Q: The target is a virulence factor domain-containing protein from an Actinomycetes bacterium, and the binder is a 64-residue minibinder.

Target sequence: MSSPPMRRPTKASCSPRSSLPSPCCARRRCRMAEVQVTRWHEIPSLVTARDGDDTVKIPMPPRFQEAIDEAAMRAGAVDSDAYLEGWTRGEWQVMEGSAAEAADHVSRELDTTWNNEALNGLVDTYGPPGETNE

Starting binder sequence: NIEERKRIFKEIRILMYEAMMVSDDKTRKYLKRELYNLMKRYSEVSKNPSKYKKFQRAIRIILQ

Co-folded model of the target and the binder:
Amino acid sequence: MSSPPMRRPTKASCSPRSSLPSPCCARRRCRMAEVQVTRWHEIPSLVTARDGDDTVKIPMPPRFQEAIDEAAMRAGAVDSDAYLEGWTRGEWQVMEGSAAEAADHVSRELDTTWNNEALNGLVDTYGPPGETNE
Amino acid sequence: NIEERKRIFKEIRILMYEAMMVSDDKTRKYLKRELYNLMKRYSEVSKNPSKYKKFQRAIRIILQ
Repeated sequence: MSSPPMRRPTKASCSPRSSLPSPCCARRRCRMAEVQVTRWHEIPSLVTARDGDDTVKIPMPPRFQEAIDEAAMRAGAVDSDAYLEGWTRGEWQVMEGSAAEAADHVSRELDTTWNNEALNGLVDTYGPPGETNE
Repeated sequence: NIEERKRIFKEIRILMYEAMMVSDDKTRKYLKRELYNLMKRYSEVSKNPSKYKKFQRAIRIILQ
């Protein structure tokens, strides 16, 4: 009935000291990165970061593209030049960390800011939905 | 015809998204080439060559 998993360890020694990785100092070299967000109008789509030779790109989760498509449809731009003109890149912003760390940080902040409710509210500003069910 | 232009443009939007999501550089390069082919078809169907520049700008913004 109860199959004891390889139990997580004996809680008695739950201070594995997290086995601190010894070289934490070597990982933090005070890197600076630049981060840029690609948007369709106000809706973020892609986070790009660079730190010298490395470039990292993190696409926003799929619901962001779904929001872009819906906003474009409501604005009457979905199949016209207006759609193409809505794409822009923001300014590069300097921040601490590697390109990967900076891109991850910014994409997570955007993801938190633009939760489903916030995205839906933003999309609503582009026009009424095509169909409303109650 | 209008419906054909809309269909081609929808394919362009979908392919732009797919190219942005792909992590493999070879696949992204292939999708970029397919995007340019679709743009060419769209411009031919619409009889409007000025669209090439707008497509190229958008591709640069989202895929470069």

How does the starting design sit?

A: All structures and binding effects here are computed rather than measured. The binder engages through its first and third helices. On the first, Phe9 lies against target Asp79, Ser80, Tyr83 and Leu84, with Arg13 at Val78 and Tyr83. Farther along, binder Tyr17, Met20 and Met21 meet target Gln65, Leu46 and Pro59, respectively.

On the third helix, Lys51 and Lys54 form salt bridges with target Asp81, while Phe55, Ala58, Ile61 and Ile62 cover a hydrophobic patch around target Leu84 and Trp87. Binder Arg57 hydrogen-bonds to the backbone of that patch, and the binder's C-terminal end makes backbone hydrogen bonds with target Arg89 and Lys57.

Q: What does Gln64Tyr do at the binder's C-terminus?

A: It is predicted to be helpful, and this candidate becomes the baseline. Tyrosine keeps the backbone hydrogen bonds that glutamine makes with target Lys57 and Arg89. No new contact appears, so the interface offers no clear explanation for the gain.

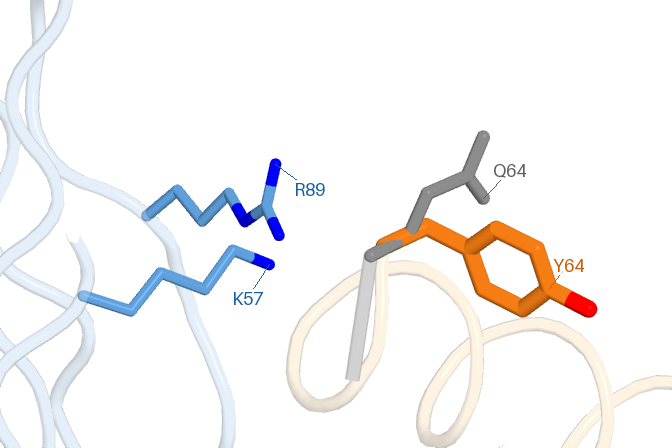
Gln64Tyr is shown with target Lys57 and Arg89, with the old side chain in gray, the new one in orange and target residues in blue. Only one of the repeated predictions is pictured each time, with dashes for its possible hydrogen bonds; the text follows the consensus of the predictions, so the two can differ.

Q: What about Phe9Ala, Arg60Ser and Ile62Val together?

A: The trio is predicted to be harmless but no better, so the baseline stays. Ala9 still touches target Asp79 and Ser80 but cannot reach Val78, Tyr83 or Leu84. Ser60 makes a backbone hydrogen bond to target Arg89, which Arg60 only grazes in this baseline, and Val62 keeps the contact with Trp87. Elsewhere, binder Met16 picks up target Leu84 and binder Ile61 picks up Arg89, while Lys54 loses Asp81. Gains may offset losses, so this does not show that Phe9Ala is harmless alone.

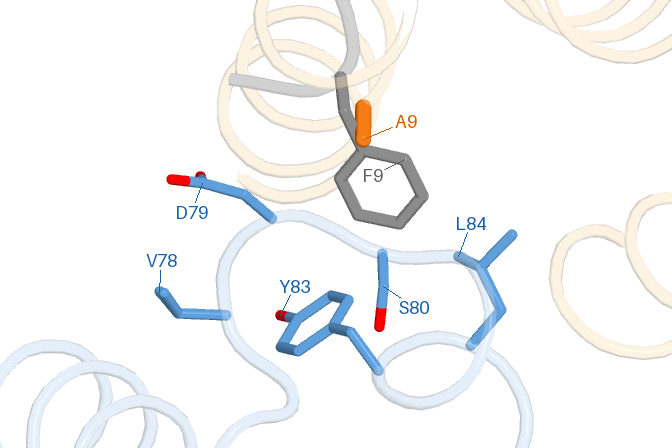
Phe9Ala is shown with target Val78, Asp79, Ser80, Tyr83 and Leu84.

Q: How does Lys54Arg fare on the third helix?

A: It is predicted to be harmful and is dropped. Arginine, like lysine, lies against target Asp81 and forms salt bridges with Asp81 and Glu85. The contacts do not explain the loss, but preserving a charge evidently does not guarantee the same result.

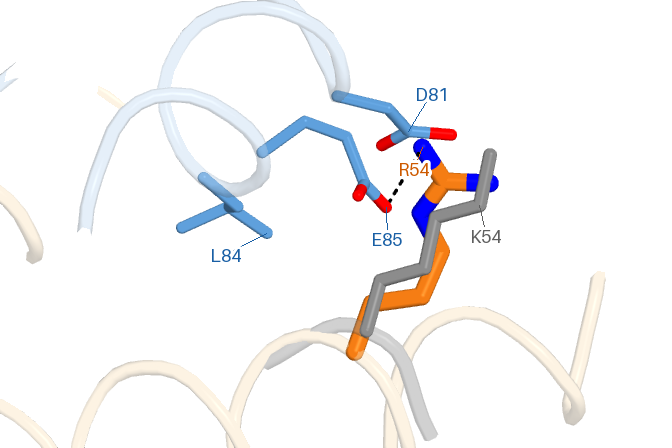
Lys54Arg is shown with target Asp81, Leu84 and Glu85.

Q: And Arg13Lys with Ala58Val?

A: This pair is predicted to be helpful, and both mutations join Tyr64 in the baseline. Lys13 keeps target Tyr83 but gives up arginine's packing and backbone hydrogen bond at Val78. Val58 retains Leu84 and also reaches Trp87. Fuller coverage of that hydrophobic patch is a plausible reason for the gain, though neither mutation is tested alone.

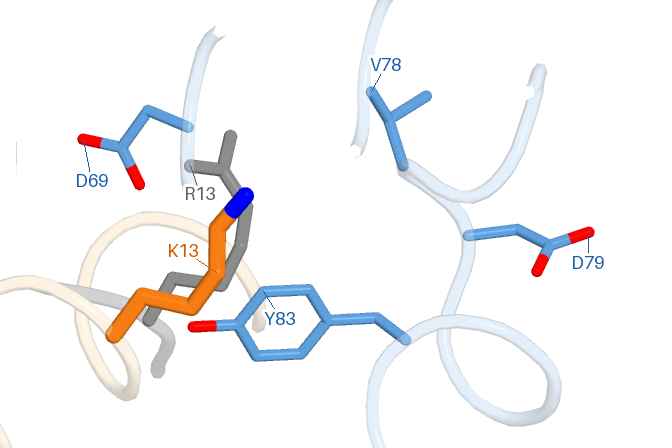
Arg13Lys is shown with target Asp69, Val78, Asp79 and Tyr83.

Q: What comes of Arg57Tyr and Leu63Trp, both on the third helix?

A: They are predicted to be very harmful and are discarded. Arg57 hydrogen-bonds to the backbone of target Leu84 and Trp87, whereas Tyr57 finds no lasting contact. Trp63, like leucine, only brushes target Lys57. The binder also loses the Lys54 salt bridge to Asp81 and the backbone bonds from Arg60 and Ile61 to target Arg89. Arginine's long reach and hydrogen-bond donors probably help hold this helix in place, although the bulky tryptophan could contribute to the loss.

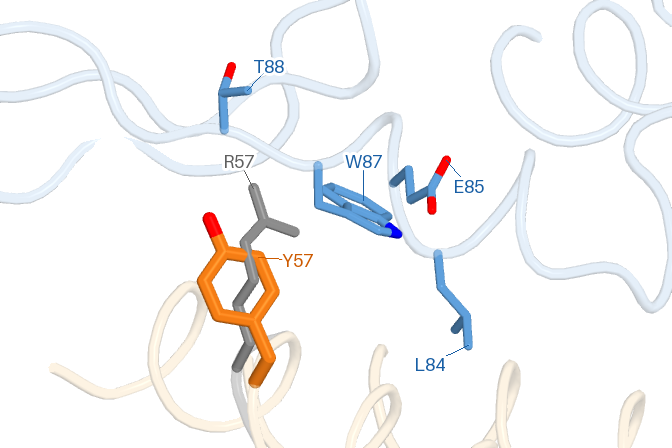
Arg57Tyr is shown with target Leu84, Glu85, Trp87 and Thr88.

Q: How about Phe9Tyr with Lys51Arg?

A: The predicted effect is strongly harmful, and neither is kept. Tyr9 stays against target Asp79 and hydrogen-bonds to the backbone of Ser80, but loses Tyr83 and Leu84. Arg51 preserves the salt bridge to Asp81 and adds packing there. The added hydroxyl may draw the ring away from its hydrophobic partners, though the two mutations cannot be separated.

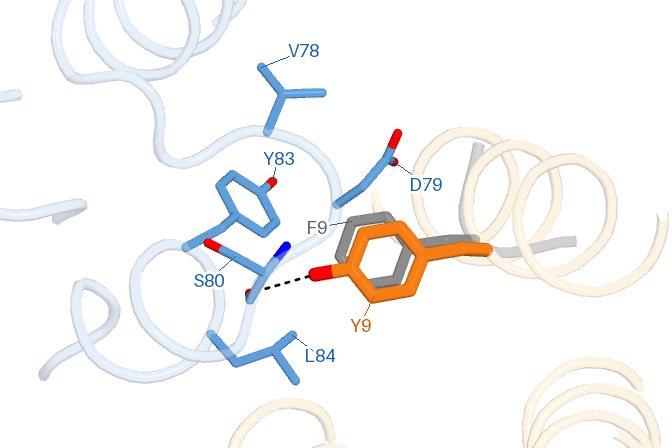
Phe9Tyr is shown with target Val78, Asp79, Ser80, Tyr83 and Leu84.

Q: What does Phe9Ser do alone?

A: It is predicted to be very harmful, so Phe9 stays. Serine replaces the ring's broad packing with hydrogen bonds to target Ser80, and the binder shifts. Binder Ile12 and Met16 move onto target Leu84 and Lys13 pairs with Asp69, but Arg57 loses its bonds to the target backbone and Val58 leaves Trp87. Since the alanine-containing candidate holds up, size may not be the whole story: a polar group here may favor a poorer placement.

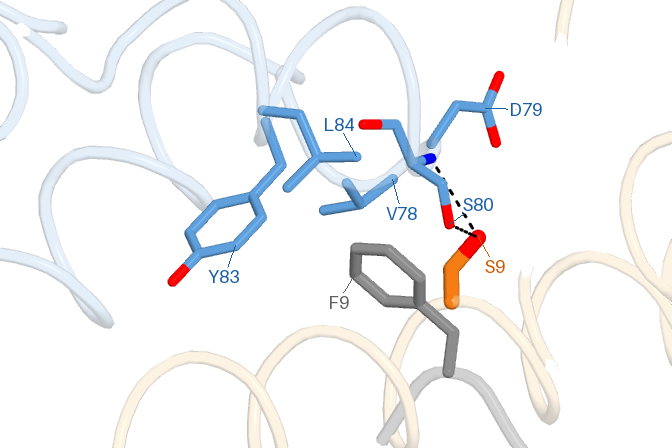
Phe9Ser is shown with target Val78, Asp79, Ser80, Tyr83 and Leu84.

Q: What about Ser43Ala, on the second helix, with Ile62Val?

A: These are predicted to be harmless, with no gain to carry forward. Neither serine nor alanine at binder position 43 has a persistent target contact. Valine at 62 still rests on target Trp87, suggesting that a slightly smaller hydrophobic side chain suffices.

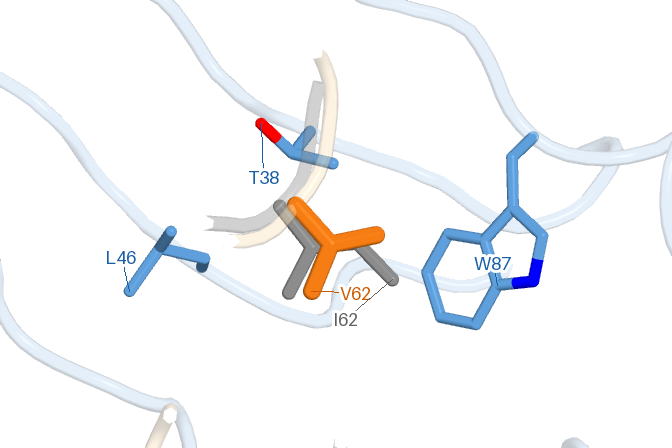
Ile62Val is shown with target Thr38, Leu46 and Trp87.

Q: And Met20Lys on the first helix?

A: It is predicted to be harmless, leaving the result about level and the baseline unchanged. Lysine keeps methionine's contact with target Leu46, adds Pro59, and hydrogen-bonds to Ser45 and Gln65. Its hydrocarbon stem and polar tip suit this mixed surface, but the cost of taking a charge out of water may cancel the benefit.

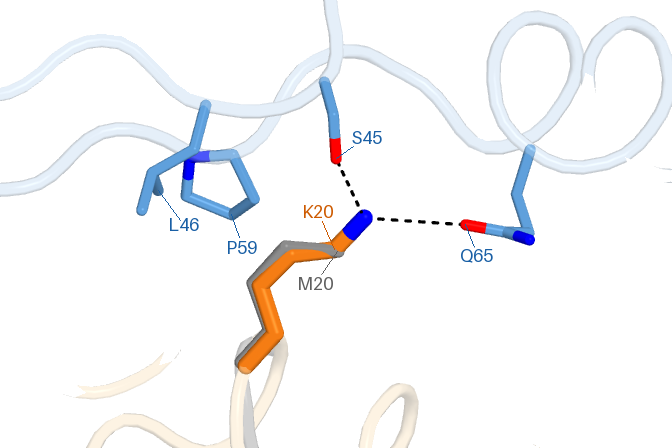
Met20Lys is shown with target Ser45, Leu46, Pro59 and Gln65.

Q: How do Phe9Ser, Ile62Val and Tyr64Asp fare together?

A: This candidate is predicted to be severely harmful and is set aside. Ser9 again trades packing for hydrogen bonds to target Ser80. Val62 keeps Trp87, but Asp64 loses the backbone bonds to target Lys57 and Arg89. The binder moves: its Met16 and Met39 meet Leu84, and Met20 leaves Leu46 for Trp87. Binder Lys54 loses its salt bridge to Asp81, and Arg57 its bond to Leu84. Phe9Ser causes a large loss by itself, so the share of Tyr64Asp is unclear.

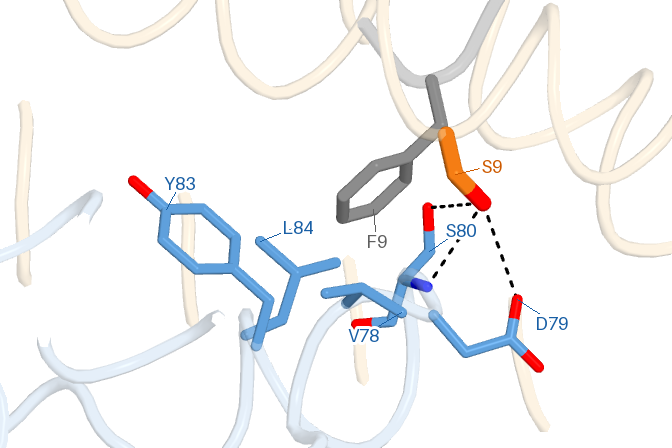
Phe9Ser is shown with target Val78, Asp79, Ser80, Tyr83 and Leu84.

Q: What follows from Tyr17Thr with Lys51Leu?

A: A large harmful effect is predicted, and the baseline stands. The shorter Thr17 hardly reaches target Gln65, where tyrosine makes contact. Leu51 touches target Asp81 but cannot form a salt bridge, leaving a nonpolar group beside a charge. Either change, or both, could be responsible.

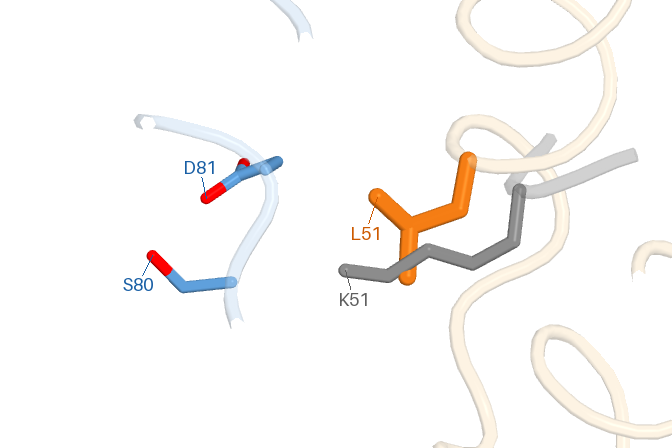
Lys51Leu is shown with target Ser80 and Asp81.

Q: What about Met20Lys combined with Val22Thr and Lys29Glu?

A: The combination is predicted to be helpful, and all three enter the baseline. Lys20 again bonds to target Ser45 and Gln65 while lying against Leu46 and Pro59. Binder positions 22, in a loop, and 29, on the second helix, have no stable target contact before or after. Met20Lys alone is neutral, so the gain seems to need at least one of the others. They might act through the binder's fold or overall charge, but the contacts cannot say.

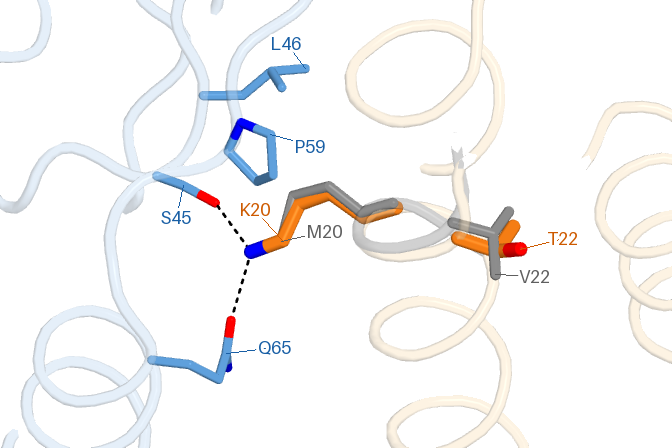
Met20Lys and Val22Thr are shown with target Ser45, Leu46, Pro59 and Gln65.

Q: How does the binder respond to Phe9Asn, Lys51Asn and Ile61Asp?

A: They are predicted to be very harmful and are not kept. No reliable placement emerges, so new contacts cannot be described. The mutations remove the ring at target Tyr83 and Leu84, a positive charge at Asp81, and a hydrophobic side chain against Trp87, Thr88 and Arg89. Disturbing these areas at once probably leaves too little to position the binder.

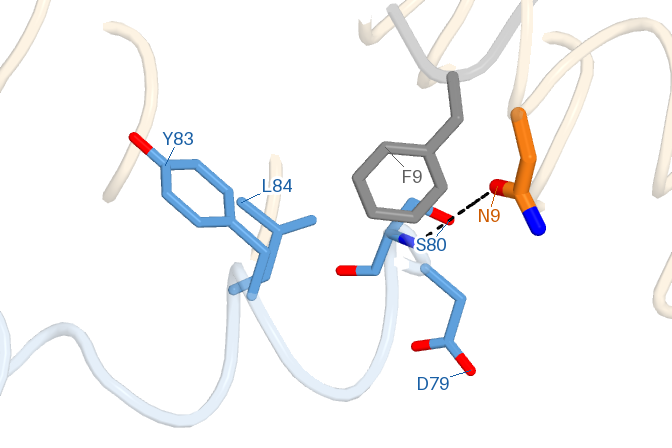
Phe9Asn is shown with target Asp79, Ser80, Tyr83 and Leu84.

Q: And Lys51Glu with Tyr64Ile?

A: The prediction is that they are harmful, so both are dropped. Glu51 hydrogen-bonds to target Ser80, but puts a negative charge near Asp81 in place of a salt bridge. Ile64 keeps the backbone bond to target Lys57 and loses the one to Arg89. Binder Tyr42 gains Ser80 and Lys54 pairs with Glu85, while Phe9 loses Leu84 and Lys13 loses a salt bridge it makes with Asp79 in this baseline. Charge repulsion is a likely contributor, though it is not isolated.

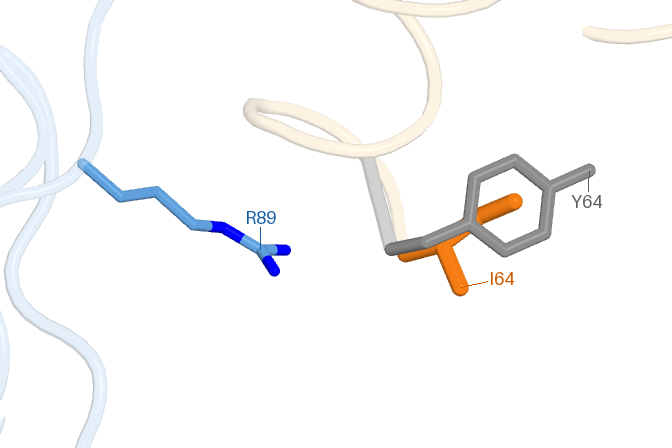
Tyr64Ile is shown with target Arg89.

Q: What does Phe55Trp do on the third helix?

A: It is predicted to be harmless, without improving on the baseline, which keeps Phe55. Tryptophan covers target Leu84 as phenylalanine does, although the salt bridge from binder Lys13 to Asp79 disappears. The position seems to have room for a larger ring.

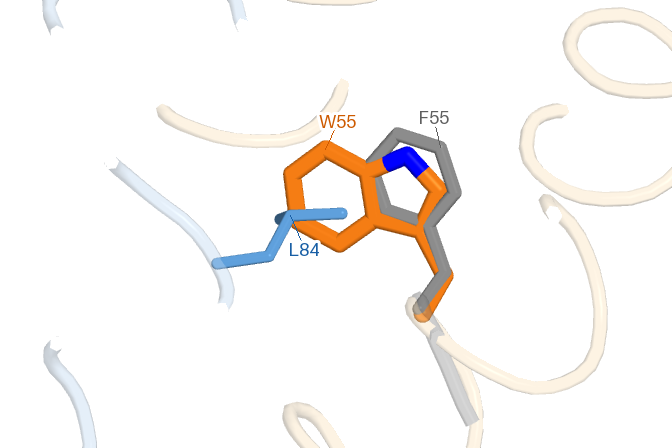
Phe55Trp is shown with target Leu84.

Q: And Phe55Ala?

A: That mutation is predicted to be highly harmful and is rejected. Alanine scarcely reaches target Leu84, and binder Lys20 loses Pro59. A new hydrogen bond from Lys13 to the target Val78 backbone and a salt bridge from Lys54 to Glu85 do not compensate. With tryptophan tolerated, this suggests a need for bulk here, to cover Leu84 and perhaps support the binder's own helices.

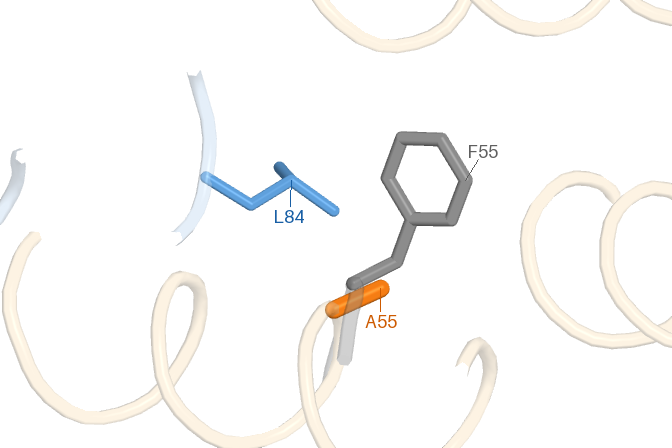
Phe55Ala is shown with target Leu84.

Q: Which design comes out best overall?

A: The one carrying Arg13Lys, Met20Lys, Val22Thr, Lys29Glu, Ala58Val and Gln64Tyr. It is predicted to be a large improvement on the start, with a confidently modelled interface.

Final binder sequence: NIEERKRIFKEIKILMYEAKMTSDDKTREYLKRELYNLMKRYSEVSKNPSKYKKFQRVIRIILY

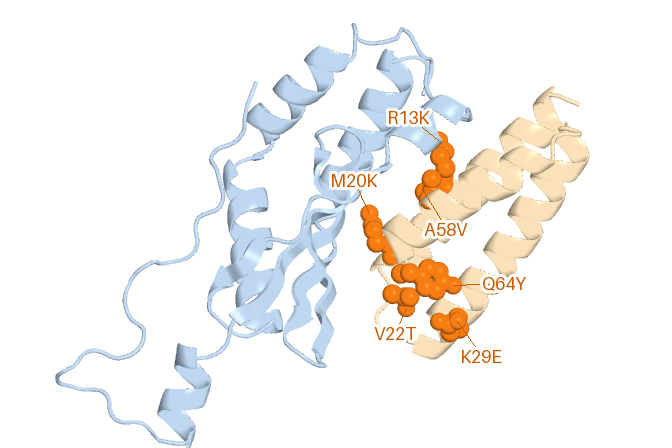
The whole final complex is shown with the target in pale blue, the binder in pale orange and the side chains that differ from the start as orange spheres.

Q: What does this target want from a binder?

A: The predictions favor hydrophobic coverage of target Tyr83, Leu84 and Trp87. On the binder, that means phenylalanine at 9, a large aromatic at 55, and branched nonpolar residues at 58, 61 and 62. Around that patch, they favor lysines at 13, 51 and 54 facing target Asp79 and Asp81, Arg57 bonding to the target backbone, and a tail ending in Tyr64 beside target Lys57 and Arg89. Tyr17 and either lysine or methionine at 20 serve the surface around target Leu46 and Gln65. Thr22 and Glu29 belong to the favored combination without touching the target. Several of these preferences rest only on grouped mutations.

The clearest things to avoid are serine at binder position 9, alanine at 55 and arginine at 54. Combined mutations also argue against other polar residues at 9, losing the positive charge at 51, and replacing Arg57. Extra hydrogen bonds alone do not ensure better predicted binding, especially when they come at the expense of hydrophobic packing.